# Mutations in a minibinder designed against a winged helix-turn-helix regulator

The target was a winged helix-turn-helix transcriptional regulator from Streptomycetaceae.

Target sequence: MNEKCADETCPVARAVEILDGKWTMLVIRDLLGGTRRFSELRASLAGISPKTLTDRLRSLEEHGLLRRVIHAEVPPRVEYTLTDTGLGLEPAIRALGAWGATMTPAPAGTPAAGVR

Starting binder sequence: PSREEALEIVERFRDIARRAWRFILRNRSRYSEKEYGNMAEDIPMIMGIGEVDVDNPEAFREARREVYEVLERLMNEAGVDDEELRRELEELRN

This is the structural model for those sequences.
């Protein structure tokens, strides 16, 4: 039973703590498309520092939202895949994207309101 | 540093990271699964220093400091005792 959103018993507050900052949700969004290597995530998320990306990936793993697979090449190839729990965020990410499209100017004009 | 100097520094970090990783592989049995995974994850992070805009001196300086700290910590946690390798890393502090 979660009665306050300013409180750690609030499900939204709990989600905010895990999905802290723009980078975390964007990492999850990229992983909705399938397994990614560190370098692919880094290239997709322009401006993220390597350390910030590592910190986000490690936090997501610790929360059980992704798993990493280490291929012991030189240098190693580390791949990241969302767990079932992490995939459970897909509807939320899609809803945020749909809402964001109505708020962000499209390259050629005003976003269409209410489309999906 | 000049663009050429920055690119040389990038390659030196990458070379040290590969050598540290070879040490970790040779000594795999020393590490728990979590330790090994974190060490393996640190290497691509370090290798990524070459993706920072070397023509932006402030961004490169910041990335250099971050990468230096991570690589130093990695080598300490892994127990890398190669004096030549540690000296090579120290030369990249500044």
């Amino acid at each position: 039973m979660n009665e306050k959103c300013a409180d750690e018993t609030c499900p939204v507050a709990r989600a905010v703590e895990i999905l802290d900052g723009k980078w975390t949700m964007l990492v999850i969004r990229d992983l909705l498309g399938g397994t990614r290597r560190f370098s692919e995530l880094r290239a997709s998320l322009a401006g993220i520092s390597p350390k910030t990306l590592t910190d986000r990936l490690r936090s997501l793993e610790e929360h059980g939202l992704l798993r990493r697979v280490i291929h012991a090449e030189v240098p190693p190839r580390v791949e990241y895949t969302l767990t079932d729990t992490g995939l459970g965020l897909e509807p939320a990410i899609r809803a945020l994207g749909a809402w964001g499209a109505t708020m962000t100017p499209a390259p050629a004009g005003t976003p269409a309101a209410g489309v999906r | 540093p000049s663009r050429e100097e920055a690119l040389e520094i990038v390659e030196r970090f990458r070379d040290i990271a590969r050598r540290a990783w070879r040490f970790i592989l040779r000594n795999r049995s020393r590490y728990s699964e979590k330790e090994y995974g974190n060490m393996a994850e640190d290497i691509p992070m370090i290798m990524g220093i070459g993706e920072v805009d070397v023509d932006n001196p402030e961004a490169f300086r910041e990335a250099r400091r971050e990468v230096y700290e991570v690589l130093e910590r990695l080598m300490n946690e892994a127990g890398v005792d190669d004096e030549e390798l540690r000296r090579e890393l120290e030369e990249l502090r500044n």

All structures were predicted, and the binding outcomes were computed from their interfaces rather than measured.

## Leu25Phe and Tyr36Trp

The predicted effect of Leu25Phe with Tyr36Trp was to reduce binding relative to the starting design. In binder helix 1, Phe25 rested against target Ala72, which leucine had only grazed. In helix 2, however, Trp36 scarcely reached target Ile70, where tyrosine had packed, and binder Arg18 lost target Val74. These losses may have outweighed the gain, and neither mutation was kept.

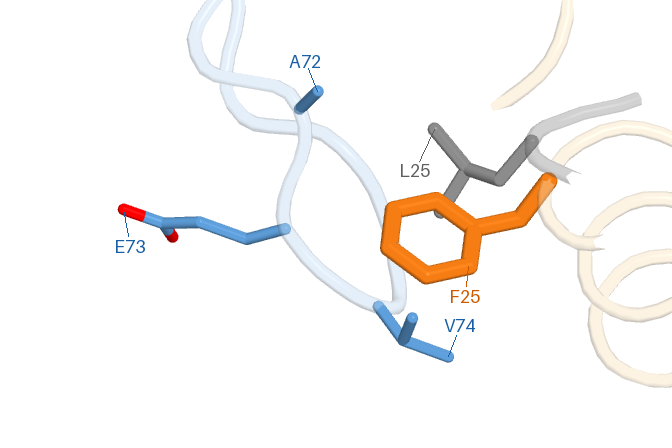
Leu25Phe beside target Ala72, Glu73 and Val74, with the old side chain gray, the new one orange and target residues blue. These views use one predicted model apiece and draw its polar contacts as dashes; the discussion ignores those that don't recur across predictions.

## Asn38Asp

For the Asn38Asp variant, predicted binding persisted essentially unchanged. This helix 2 residue kept its packing and backbone hydrogen bond with target Arg58, and formed salt bridges with Arg58 and Arg68. Its new negative charge also lay near target Glu61, perhaps cancelling the benefit. Asn38 was retained.

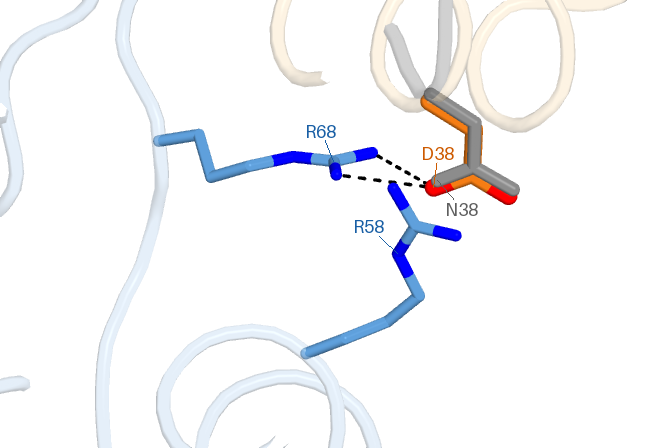
Asn38Asp with target Arg58 and Arg68.

## Leu25Val and Glu41Leu

The Leu25Val and Glu41Leu mutations seemed to hurt modelled binding severely. Glu41, in binder helix 2, had formed salt bridges with target Arg58 and Arg68 and a hydrogen bond with Tyr80. Leucine packed in the same area but could supply none of these bonds. That probably mattered more than the change at position 25, whose contact stayed marginal. Both were discarded.

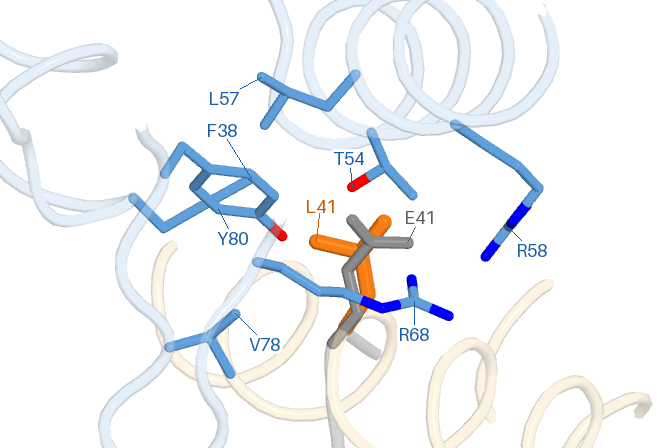
Glu41Leu among target Phe38, Thr54, Arg58, Arg68 and Tyr80.

## Glu33Arg and Gly37Glu

The complex with the Glu33Arg and Gly37Glu variant was predicted to be about as tight as that of the running best. In binder helix 2, position 33 made no lasting target contact in either form. Glu37 gained a salt bridge with target Arg68 and packing against Ile70, while binder Glu66 lost target Lys51. The added charge pair brought no evident net benefit, and the starting design remained.

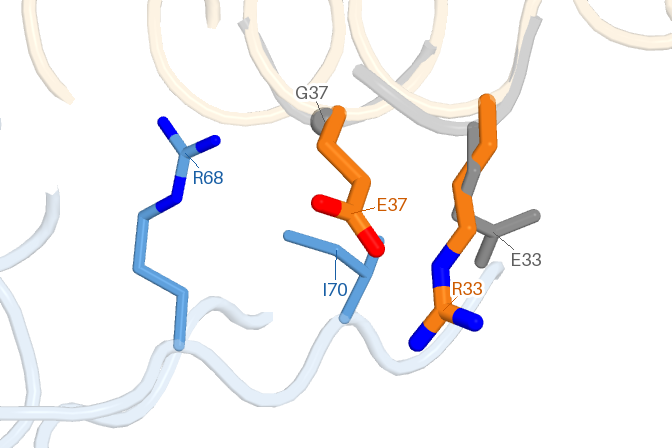
Gly37Glu and Glu33Arg with target Arg68 and Ile70.

## Tyr36Met

The Tyr36Met variant appeared in the predictions to bind less strongly than the running best. Methionine gave up tyrosine's contact with target Ile70, suggesting that the ring suited this nonpolar strand residue better than a flexible chain. Binder Arg18 also lost target Val74, and binder Glu41 traded packing on target Thr54 for Arg58. Tyr36 stayed.

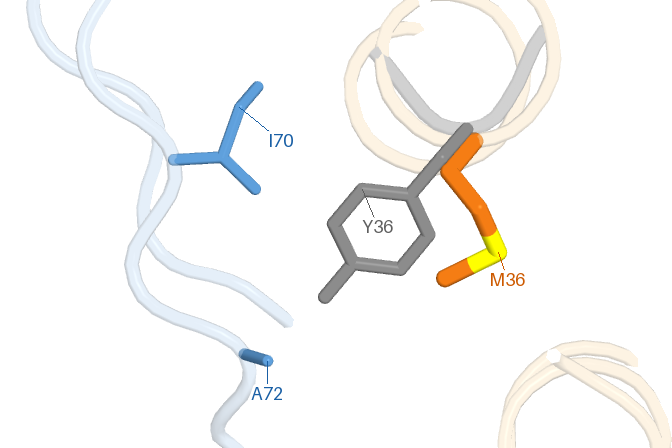
Tyr36Met with target Ile70 and Ala72.

## Gly48Ala

With Gly48Ala, the binder ranked above the running best in predicted binding. Glycine's backbone hydrogen bond to target Arg42 gave way to alanine packing against target Pro50. The methyl group plausibly improved the nonpolar fit, and alanine's greater helix propensity may also have steadied binder helix 2. This variant became the running best.

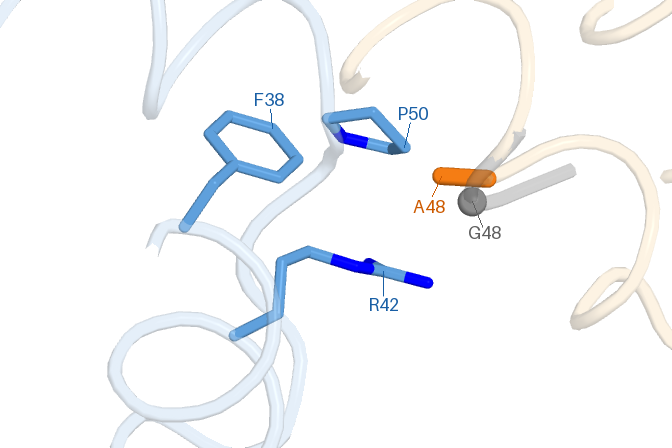
Gly48Ala with target Phe38, Arg42 and Pro50.

## Ile43His

The computed effect of Ile43His was to reduce binding sharply. Isoleucine, in binder helix 2, had lain against target Pro76, whereas histidine touched both Pro75 and Pro76. Despite its wider reach, the polar ring may have been a poor partner for these nonpolar residues. A salt bridge between binder Lys34 and target Glu62 also disappeared. The mutation was dropped.

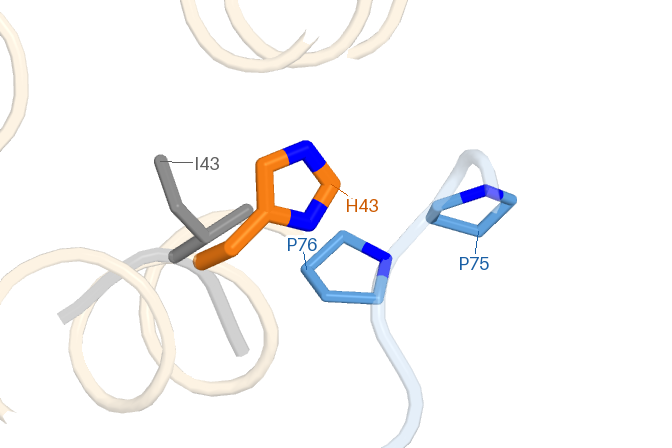
Ile43His with target Pro75 and Pro76.

## Arg22Lys and Glu41Asn

For the Arg22Lys and Glu41Asn variant, predicted binding deteriorated greatly. Lys22, in binder helix 1, preserved the contact with target Val74. The shorter, neutral Asn41 still hydrogen-bonded to target Tyr80 but lost the salt bridges to Arg58 and Arg68, and binder Asn38 loosened its hold on target Arg58. Like Glu41Leu, this suggested a need for the carboxylate, although neither substitution was tested alone. The pair was rejected.

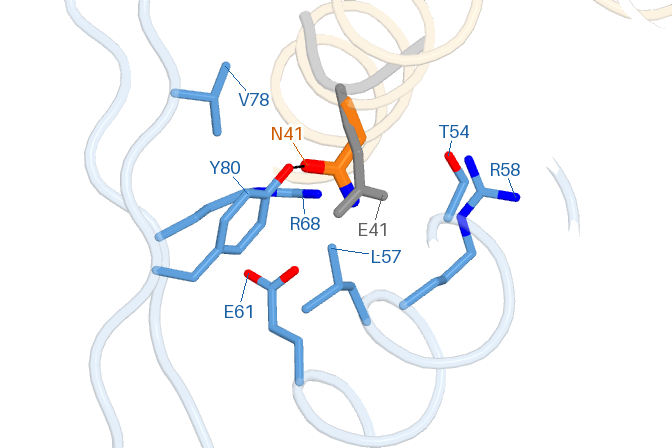
Glu41Asn among target Thr54, Arg58, Arg68 and Tyr80.

## Trp21Phe and Met47Asp

Combining Trp21Phe with Met47Asp seemed to hurt computed binding badly. Trp21, in binder helix 1, had covered target loop residues Ala72, Val74 and Pro76 and hydrogen-bonded to the Glu73 backbone. Phenylalanine, smaller and lacking the indole NH, retained only Pro76. In helix 2, Asp47 lost methionine's contact with target Pro75. Either loss could have contributed, and neither mutation was kept.

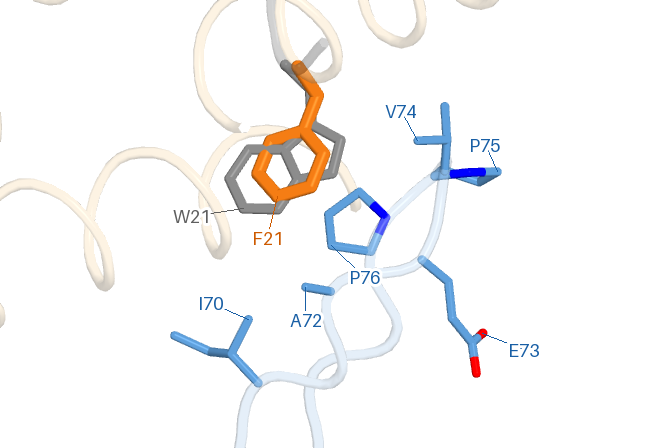
Trp21Phe with target Ala72, Glu73, Val74 and Pro76.

## Leu25Val and Met45Tyr

The complex carrying Leu25Val and Met45Tyr was predicted to be much less tight than that of the running best. Val25 still met target Ala72. Met45, in binder helix 2, had spanned target Pro50, Lys51 and Thr54, but tyrosine reached only Pro50. Binder Glu41, Pro44 and Ala48 also lost packing, suggesting that the rigid ring disturbed the seating of the helix. The variant was set aside.

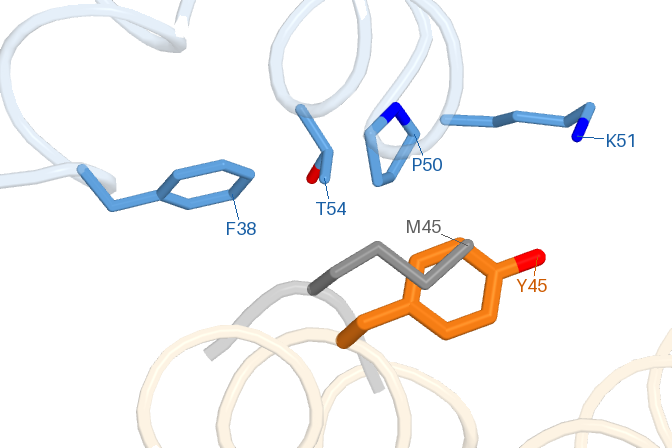
Met45Tyr with target Phe38, Pro50, Lys51 and Thr54.

## Asp42Glu and Ile43Trp

The Asp42Glu and Ile43Trp variant appeared in the predictions to bind far less strongly than the running best. In binder helix 2, the longer Glu42 kept aspartate's charge but lost its salt bridge to target Arg58. Trp43 added target Pro75 to the Pro76 contact, while binder Trp21 lost target Ala72 and binder Lys34 lost target Glu62. A misplaced charge, excess bulk or both may have been responsible. Neither mutation advanced.

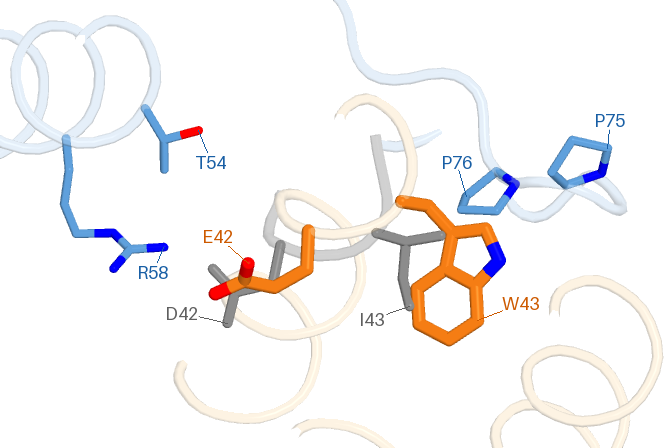
Ile43Trp and Asp42Glu with target Thr54, Arg58, Pro75 and Pro76.

## Asn38Gln and Val70Met

With Asn38Gln and Val70Met, the binder ranked far below the running best in modelled binding. Gln38 kept the backbone hydrogen bond to target Arg58 but lost the packing there and the other hydrogen bonds to Arg58 and Arg68, perhaps because its amide extended too far. In binder helix 3, Met70 lost valine's faint contact with target Lys51. Both were discarded.

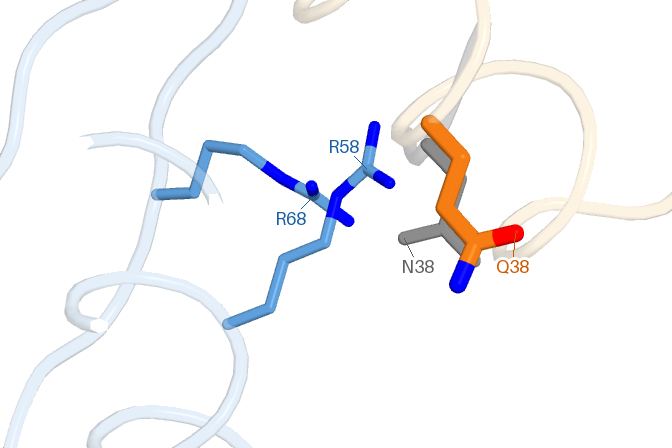
Asn38Gln with target Arg58 and Arg68.

## Gly37Leu

The predicted effect of Gly37Leu was to reduce binding. Leucine packed against target Ile70, which glycine had only brushed, but binder Tyr36 lost its own contact there. Because Glu37 had been tolerated without displacing Tyr36, competition for Ile70 seemed a likelier cause than a strict need for glycine. Gly37 was retained.

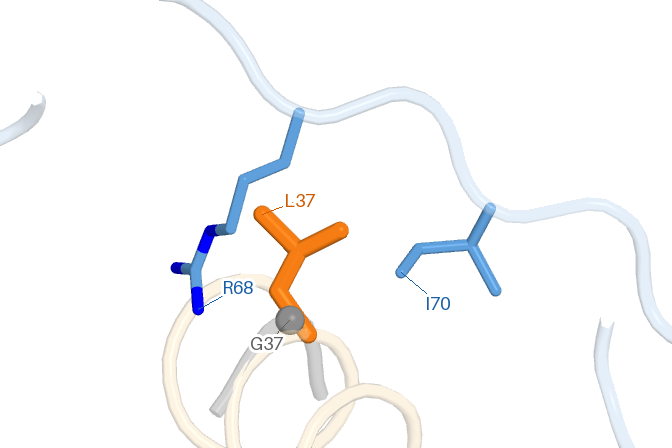
Gly37Leu with target Arg68 and Ile70.

## Pro44Val and Glu66Ile

For the Pro44Val and Glu66Ile variant, predicted binding improved. Val44 kept proline's contact with target Phe38 and added Pro76, while Ile66, in binder helix 3, lay against target Lys51 as glutamate had. Binder Ala40 also gained target Pro76, although binder Trp21 lost target Ala72. Broader nonpolar packing and removal of a proline from helix 2 may have helped, but the mutations were not tested separately. Both joined Gly48Ala in the running best.

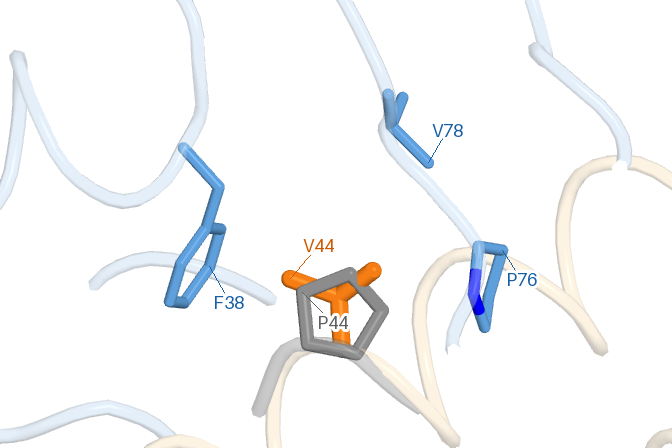
Pro44Val with target Phe38, Pro76 and Val78.

## Arg18Leu and Met47Gly

The Arg18Leu and Met47Gly mutations seemed to do essentially nothing to computed binding. Gly47 left target Pro75, while position 18, in binder helix 1, switched from target Val74 to Pro75, possibly compensating. Elsewhere, binder Ala48 and Ile49 gained packing as Arg22 and Val70 lost it. The running best was unchanged.

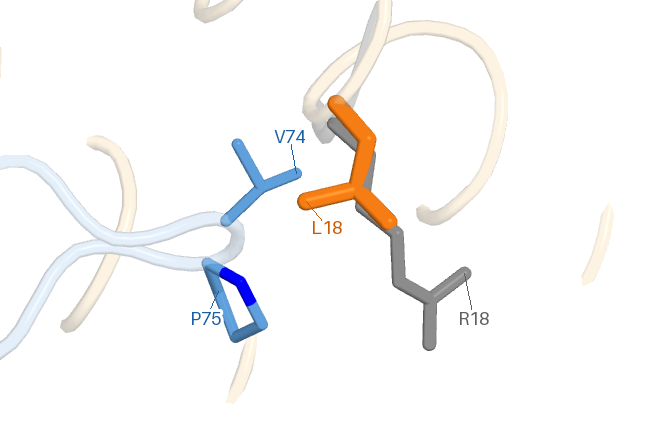
Arg18Leu with target Val74 and Pro75.

## Tyr36Leu and Ala48Pro

The complex carrying Tyr36Leu and Ala48Pro was predicted to be less tight than that of the running best. Leu36 lost target Ile70, echoing Tyr36Met. Pro48 touched target Arg42 as well as Pro50, but may have strained the helix. Binder Ile66 and Val70 also lost target Lys51. Neither mutation was kept.

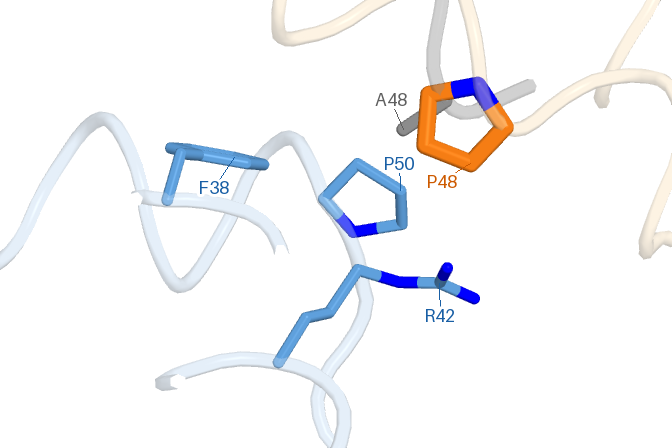
Ala48Pro with target Phe38, Arg42 and Pro50.

## Final design: Pro44Val, Gly48Ala and Glu66Ile

The best design combined Pro44Val, Gly48Ala and Glu66Ile. It ranked far above the start in predicted binding, and its interface was modelled with confidence.

Final binder sequence: PSREEALEIVERFRDIARRAWRFILRNRSRYSEKEYGNMAEDIVMIMAIGEVDVDNPEAFREARRIVYEVLERLMNEAGVDDEELRRELEELRN

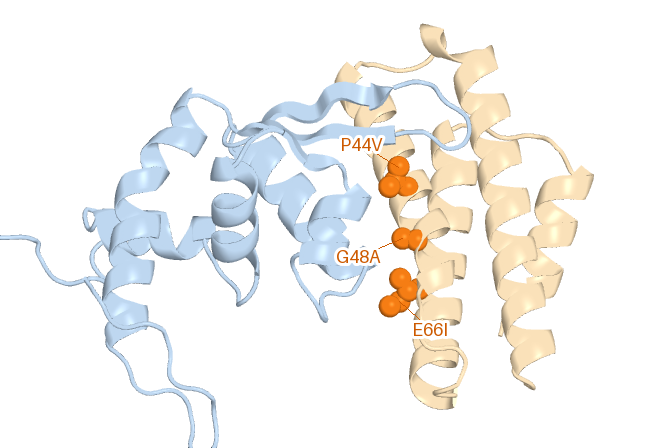
The final complex, with the target pale blue, the binder pale orange and side chains differing from the start as orange spheres.

The predictions favored a closely fitted polar group on binder helix 2: Glu41 paired with target Arg58, Arg68 and Tyr80, supported by short side chains at positions 38 (Asn or Asp) and 42 (Asp). Along the target's strand and loop, they favored binder Tyr36 against Ile70, Trp21 across Glu73, Val74 and Pro76, and Ile43 against Pro76. Small nonpolar Val44 and Ala48 and flexible Met45 covered target Phe38, Pro50, Lys51 and Thr54, with binder Ile66 also meeting Lys51.

The predictions disfavored variants that neutralized binder Glu41, lengthened residues 38 or 42, replaced Trp21 or Tyr36, put leucine at 37, or placed aromatic rings at 43 or 45, although much of this evidence came from paired mutations. Extra salt bridges brought no clear gain. The predicted improvements came with modest nonpolar substitutions that left the central polar contacts intact.